# A helical minibinder on the surface of YoeB

The starting design was a helical minibinder of 94 residues, set against the bacterial endoribonuclease YoeB. Every structure and every conclusion about binding here was computed rather than measured.

Target: MASFLSKQAKKDAKKIASSGLKSQAQTLLEILQTNPYQPPYEKLVGNLAGYYSRRINIQHRLVYEIHEQERIVRVLRMWTHYE

Starting design: SEVAKAEARADRVIDRMFDIAIEVGESKEFEYVKDLQDAANDEIDAILDDPSLSDKQKLKKLKKLRKRLKKELKKVRKLGKKVRKALKKAKKNQ

Here is the predicted structure of the unmutated complex.
Amino acid sequence: MASFLSKQAKKDAKKIASSGLKSQAQTLLEILQTNPYQPPYEKLVGNLAGYYSRRINIQHRLVYEIHEQERIVRVLRMWTHYE
Amino acid sequence: SEVAKAEARADRVIDRMFDIAIEVGESKEFEYVKDLQDAANDEIDAILDDPSLSDKQKLKKLKKLRKRLKKELKKVRKLGKKVRKALKKAKKNQ
């Protein structure tokens, strides 16, 4: 599947790369292009069906959505989770 | 630099709102936070890239933006408390 980074995710990716996490984030992005359903991932719950989360490391997450008909994965955020 | 620190402080408020929006799990609030972060990032870029602004002027504008974002964060947190309370009550009633 083709993957797109949102405007915010592109900004996030620059911060992630400068934090020394470029290779870990790159690995996840390659997984999303190959199979966005490959474990491990978490489905977001409630009224957020269709959104998925993966850990980059213990403190950083990547959130994405899958557009099945277009065969696109859209990365929404890659950010530091402080809780 | 002080401008870079002010940008980072605004970014952290956006990140915290996004954390809460995921926890709340309501599509309307999630979309609102997504739109708010996009608008805030556009404003940050406009401030940083504006050649007519001094660093002092950029700092002032970023601090004002952060204040507006913190008001939005309070609203998002209040909704999060309501959702957690409602879920806890629904679980007891099952």

The binder's first two helices lay across the target. Their acidic side chains met the target's Lys7, Lys11, Lys15 and Arg77, while binder Phe18, Ile22 and Phe30 covered a patch including target Leu44, Tyr51, Val63, Leu76 and Trp79. The connecting loop reached target Asn47.

## The two phenylalanines

The first mutant was Glu26→Ile/Phe30→Trp. Glu26 had hydrogen-bonded to target Asn47, and Phe30 had rested on target Leu48, Tyr51 and Leu76. The pair was computed to be unfavorable and gave no reliable pose. The lost hydrogen bond or the bulkier ring could have been responsible.

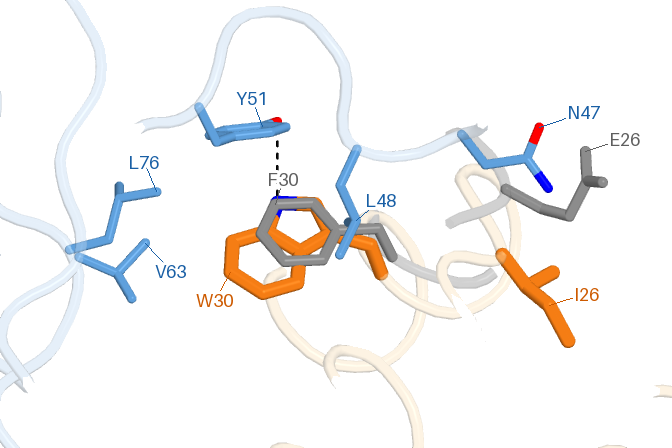
Phe30→Trp and Glu26→Ile near target Asn47, Tyr51 and Leu76, with old side chains gray, new ones orange and target residues blue. Dashes in these pictures mark polar contacts in a single prediction; only those that persist from model to model count as bonds in the text.

Glu7→Asp/Phe18→Val shortened an acid paired with target Lys11 and removed a ring lying against target Val63, Arg77 and Trp79. The mutant was less likely to bind, by the model, and its placement was uncertain. Both replacements may have fallen short of their partners.

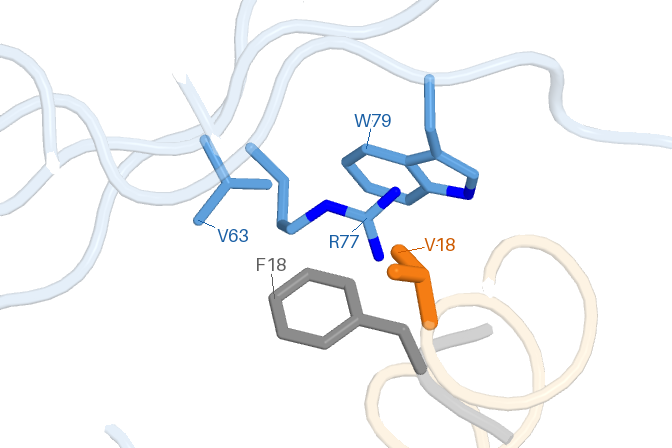
Phe18→Val, overlaid on the earlier pose, with target Val63, Arg77 and Trp79.

## Along the second helix

In Lys34→Ile/Gln37→Met, the lysine had leaned on target Leu76, and the glutamine had touched target Gln8 and hydrogen-bonded to Arg77. This mutant was superior by the score and became the current lead. Met37 lay against both of the glutamine's partners, whereas Ile34 only grazed Leu76. Nonpolar packing, or one fewer positive charge facing a basic surface, may have helped.

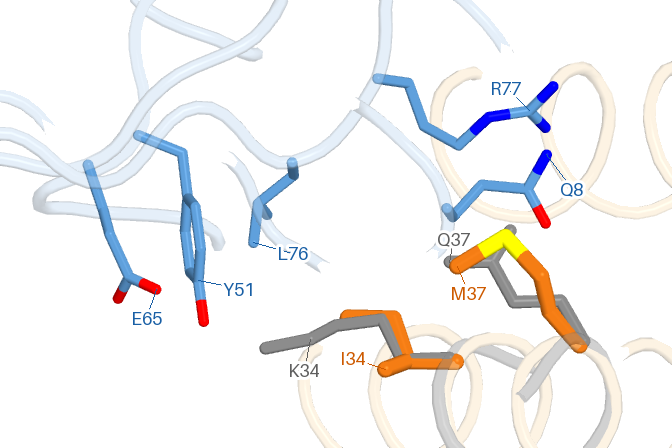
Gln37→Met and Lys34→Ile beside target Gln8, Leu76 and Arg77.

Asn41→Thr/Ile44→Leu altered an amide hydrogen-bonded to target Gln8 and Lys11, and an isoleucine that just reached Lys11. The result was computed to be strongly unfavorable, with no dependable pose. Threonine, shorter and branched, perhaps could not reproduce the amide's bonds.

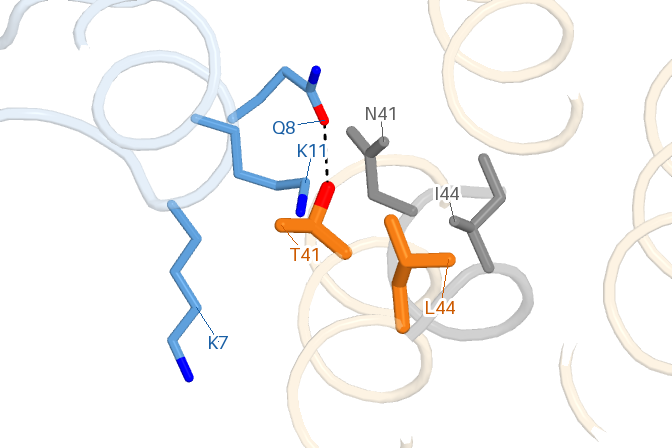
Asn41→Thr and Ile44→Leu facing target Lys7, Gln8 and Lys11.

## Around the connecting loop

Ala21→Gly/Leu59→Val trimmed an alanine that brushed target Leu48 and a third-helix leucine with no lasting target contact. The mutant was more likely to bind, by the model, and both mutations were kept. Neither new residue held the target. Elsewhere, binder Phe30 gained target Leu44 and binder Asp38 paired with target Arg74, while loop hydrogen bonds to target Asn47 and a salt bridge to target Lys15 disappeared. A small resettling of the binder was one possible explanation.

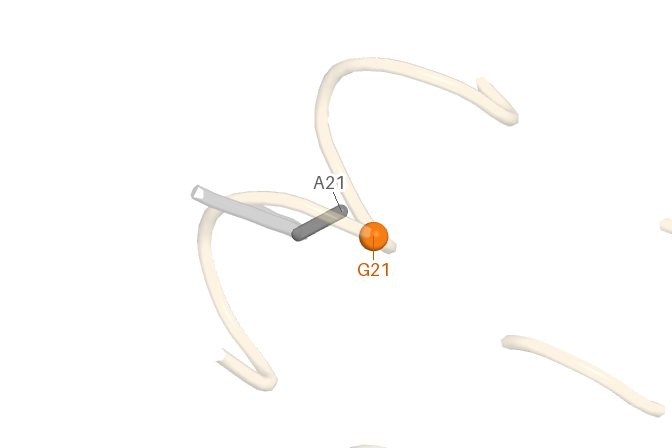
Ala21→Gly, with no target residue close enough to be drawn.

Next came Gly25→Arg/Asn41→Asp. The glycine had skimmed target Val45, Asn47 and Leu48, and Asn41 still bonded to target Gln8 and Lys11. This mutant was far inferior by the score and could not be placed with confidence. Arginine may have crowded the loop, and aspartate lacked the amide's hydrogen-bond donor.

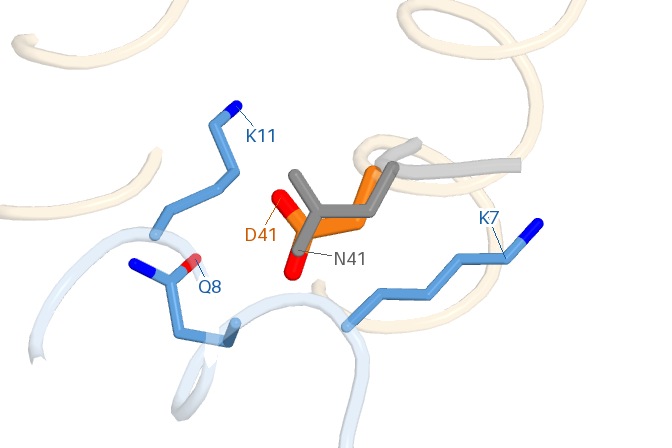
Asn41→Asp, overlaid on the earlier pose, with target Lys7, Gln8 and Lys11.

Glu23→Lys/Ile44→Glu changed an acid with no regular target partner and the isoleucine at the edge of target Lys11. The combination was computed to be favorable and became the current lead. Lys23 remained free, but Glu44 formed a salt bridge with Lys11, plausibly a better match for that charge. The loop also made backbone hydrogen bonds to target Asn47, although binder Asn41 lost its bond to Lys11 and contacts with target Trp79 were rearranged.

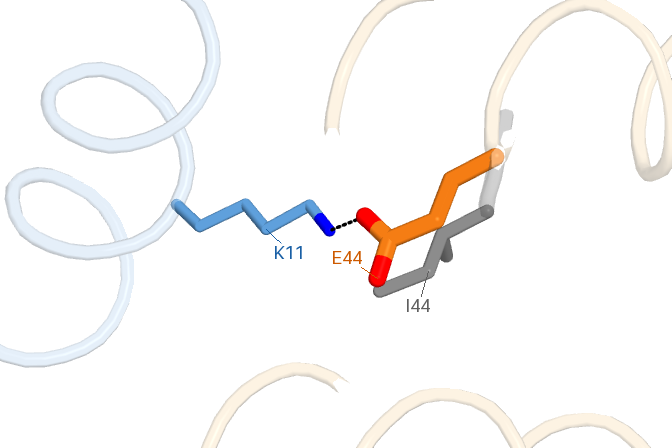
Ile44→Glu next to target Lys11.

In Glu26→Gly/Glu31→Pro, the first glutamate had been bonded to target Asn47 and the second had only marginal contact with target Tyr51. The model rated the mutant more likely to bind, and it was carried forward. Pro31 settled against Tyr51, while Gly26 made no lasting contact and binder Ser27 lost its hydrogen bonds to the target. Proline's nonpolar ring, near the start of a helix where it is easily accommodated, may have outweighed those losses.

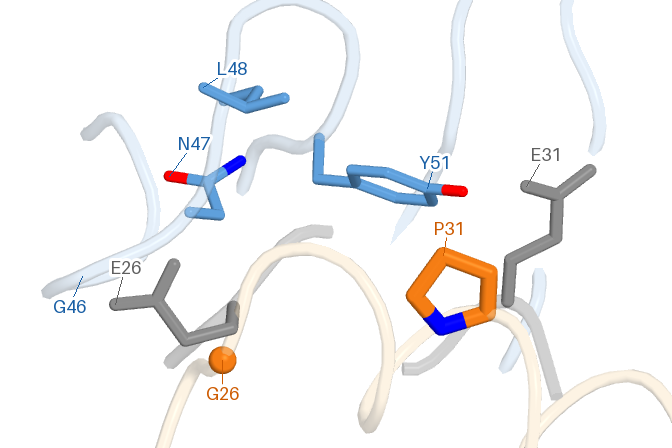
Glu26→Gly and Glu31→Pro near target Asn47, Leu48 and Tyr51.

## The basic patch and the hydrophobic center

Asp11→Met/Phe18→Leu replaced a salt-bridge partner of target Lys11 and the ring over target Val63, Arg77 and Trp79. The mutant was much less likely to bind, by the model, and had no trustworthy pose. Losing either the charge or the broad aromatic face could have explained this.

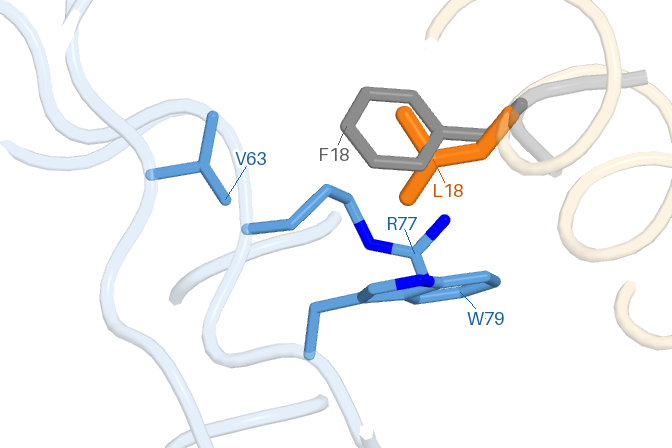
Phe18→Leu, overlaid on the earlier pose, with target Val63, Arg77 and Trp79.

Asp11→Lys/Phe30→Gln reversed the same charge and made a polar residue of the ring lying on target Leu44, Tyr51 and Leu76. It was computed to be highly unfavorable, with the binder's position unresolved. The lysine probably repelled target Lys11, and glutamine offered little to a hydrophobic patch.

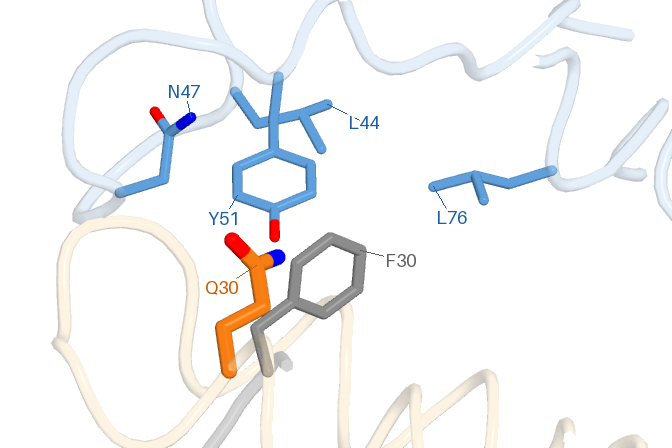
Phe30→Gln, overlaid on the earlier pose, with target Leu44, Tyr51 and Leu76.

Before Asp19→Gln/Met37→Lys, the aspartate had rested on target Trp79 and the methionine on target Gln8 and Arg77. By the score the mutant was greatly inferior, and no convincing complex emerged. Placing a positive charge beside Arg77 was a plausible cause.

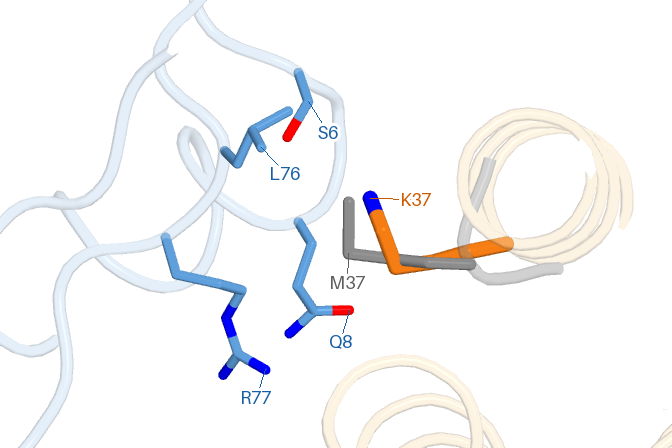
Met37→Lys near target Gln8, Leu76 and Arg77.

Asp11→Glu/Asn41→Asp lengthened the acid paired with target Lys11 and charged the amide that touched target Lys7 and bonded to Gln8's side chain and backbone. The model found binding far less likely and gave no firm pose. Extra negative charge was evidently not enough here: aspartate could not donate a hydrogen bond, and glutamate may have overreached.

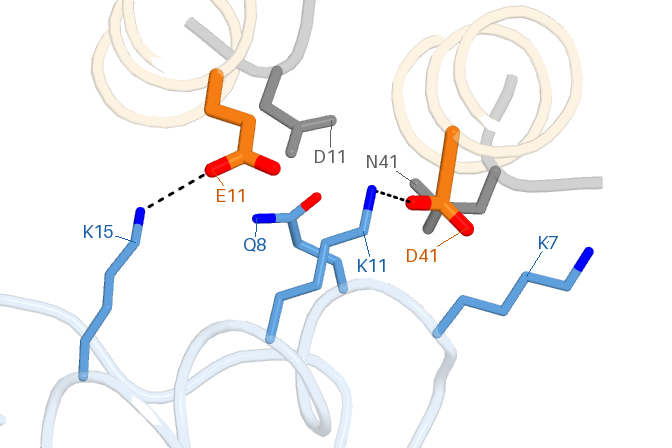
Asn41→Asp and Asp11→Glu beside target Lys7, Gln8 and Lys11.

Glu7→Asn/Asp11→Thr neutralized both first-helix acids that formed salt bridges with target Lys11. The change was computed to be very unfavorable, leaving the pose in doubt. Neutral polar groups apparently could not stand in for the ion pairs.

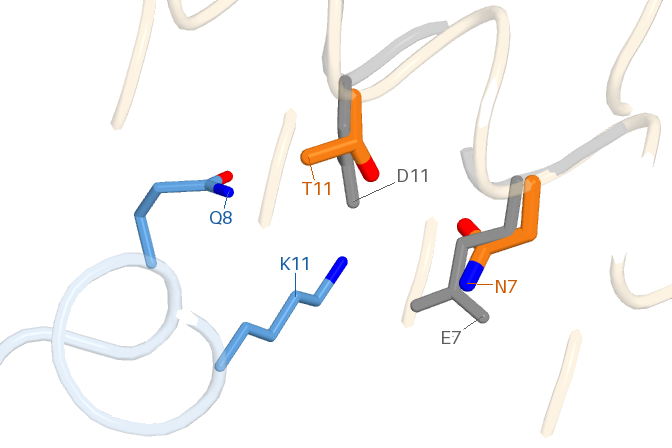
Asp11→Thr and Glu7→Asn, overlaid on the earlier pose, with target Gln8 and Lys11.

Phe18→Met/Asp42→Thr exchanged the ring on target Val63, Arg77 and Trp79 for a flexible chain, and removed an acid paired with target Lys7. The mutant was markedly inferior by the score and lacked a credible placement. Poorer packing and the missing charge may both have contributed.

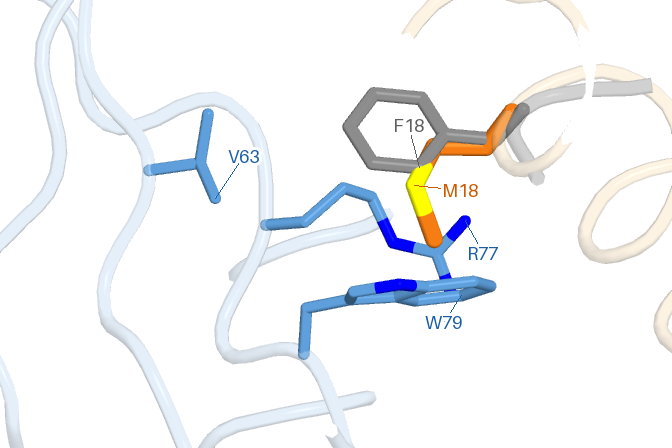
Phe18→Met, overlaid on the earlier pose, with target Val63, Arg77 and Trp79.

## The first helix and the target's aromatic residues

Glu7→Tyr/Asp19→Glu altered one partner of target Lys11 and the aspartate against target Trp79. This mutant was less likely to bind, by the model. Glu19 still lay on Trp79, but Tyr7 gave Lys11 a hydrogen bond in place of a salt bridge. Binder Asn41 also traded its bond to the backbone of target Gln8 for one to Lys11. Either exchange might have been costly.

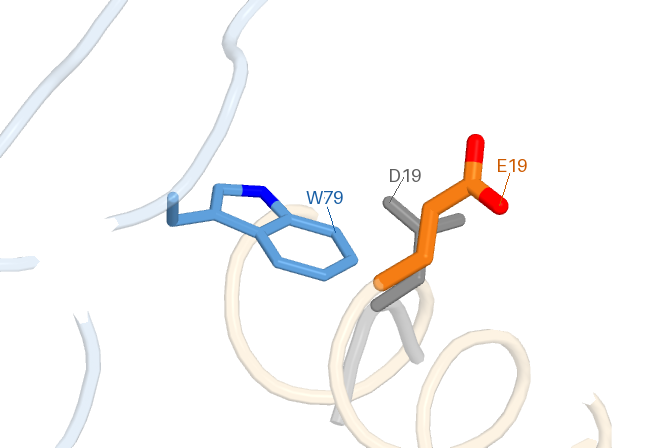
Asp19→Glu against target Trp79.

Phe18→Leu/Pro31→Lys replaced the ring spanning target Val63, Arg77 and Trp79 and the proline on target Tyr51. It was computed to be strongly unfavorable. Leu18 retained only Arg77, and Lys31 scarcely met Tyr51. Binder Asp15 and Asp19 left Trp79, and binder Met37 left Arg77. New salt bridges to target Lys7 and Arg77 seemingly could not make up for the lost packing.

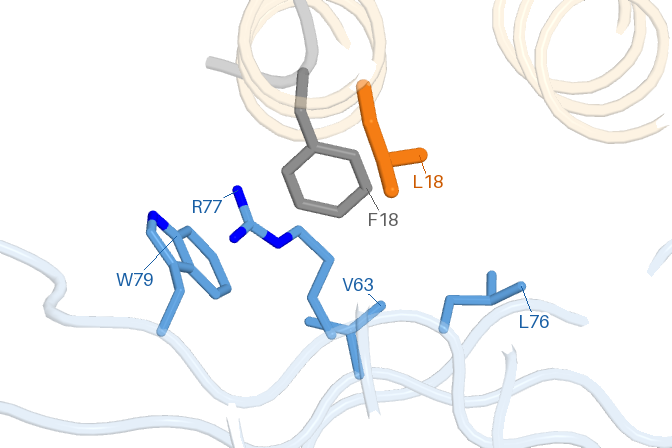
Phe18→Leu among target Val63, Leu76, Arg77 and Trp79.

## What YoeB asks of a binder

The best design combined Ala21→Gly/Glu23→Lys/Glu26→Gly/Glu31→Pro/Lys34→Ile/Gln37→Met/Ile44→Glu/Leu59→Val. It was far superior to the start by the score, and its interface was predicted with confidence.

Final design: SEVAKAEARADRVIDRMFDIGIKVGGSKEFPYVIDLMDAANDEEDAILDDPSLSDKQKVKKLKKLRKRLKKELKKVRKLGKKVRKALKKAKKNQ

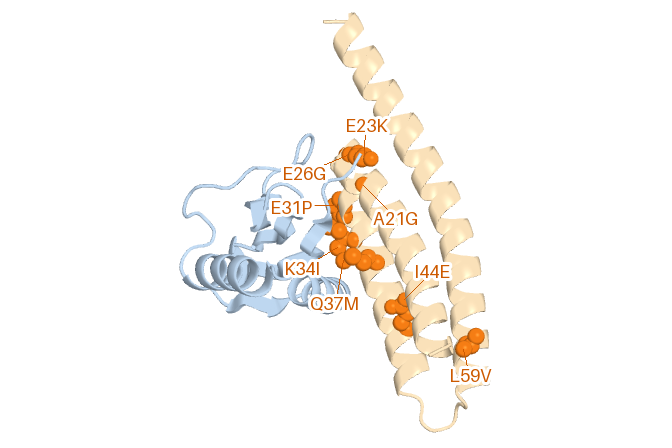
The final complex, with the target pale blue, the binder pale orange and side chains that differ from the start as orange spheres.

Because mutations came in pairs, individual contributions remained inferences. The predictions favored a nonpolar center, with binder Phe18 over target Val63, Arg77 and Trp79, and binder Phe30 over target Leu44, Tyr51 and Leu76. Binder Ile22, Pro31, Ile34 and Met37 extended that packing.

Around the center they favored acids: binder Glu7, Asp11 and Glu44 for target Lys11, Asp42 and Asp45 for target Lys7, Asp38 for target Arg74, and Asp15 for target Arg77. Binder position 41 fared best as asparagine, bonded to target Gln8, while hydrogen bonds from the loop appeared less important. The predictions argued against replacing either phenylalanine or Asn41, against neutralizing or resizing the acids at binder positions 7 and 11, and against lysine at binder positions 11, 31 and 37.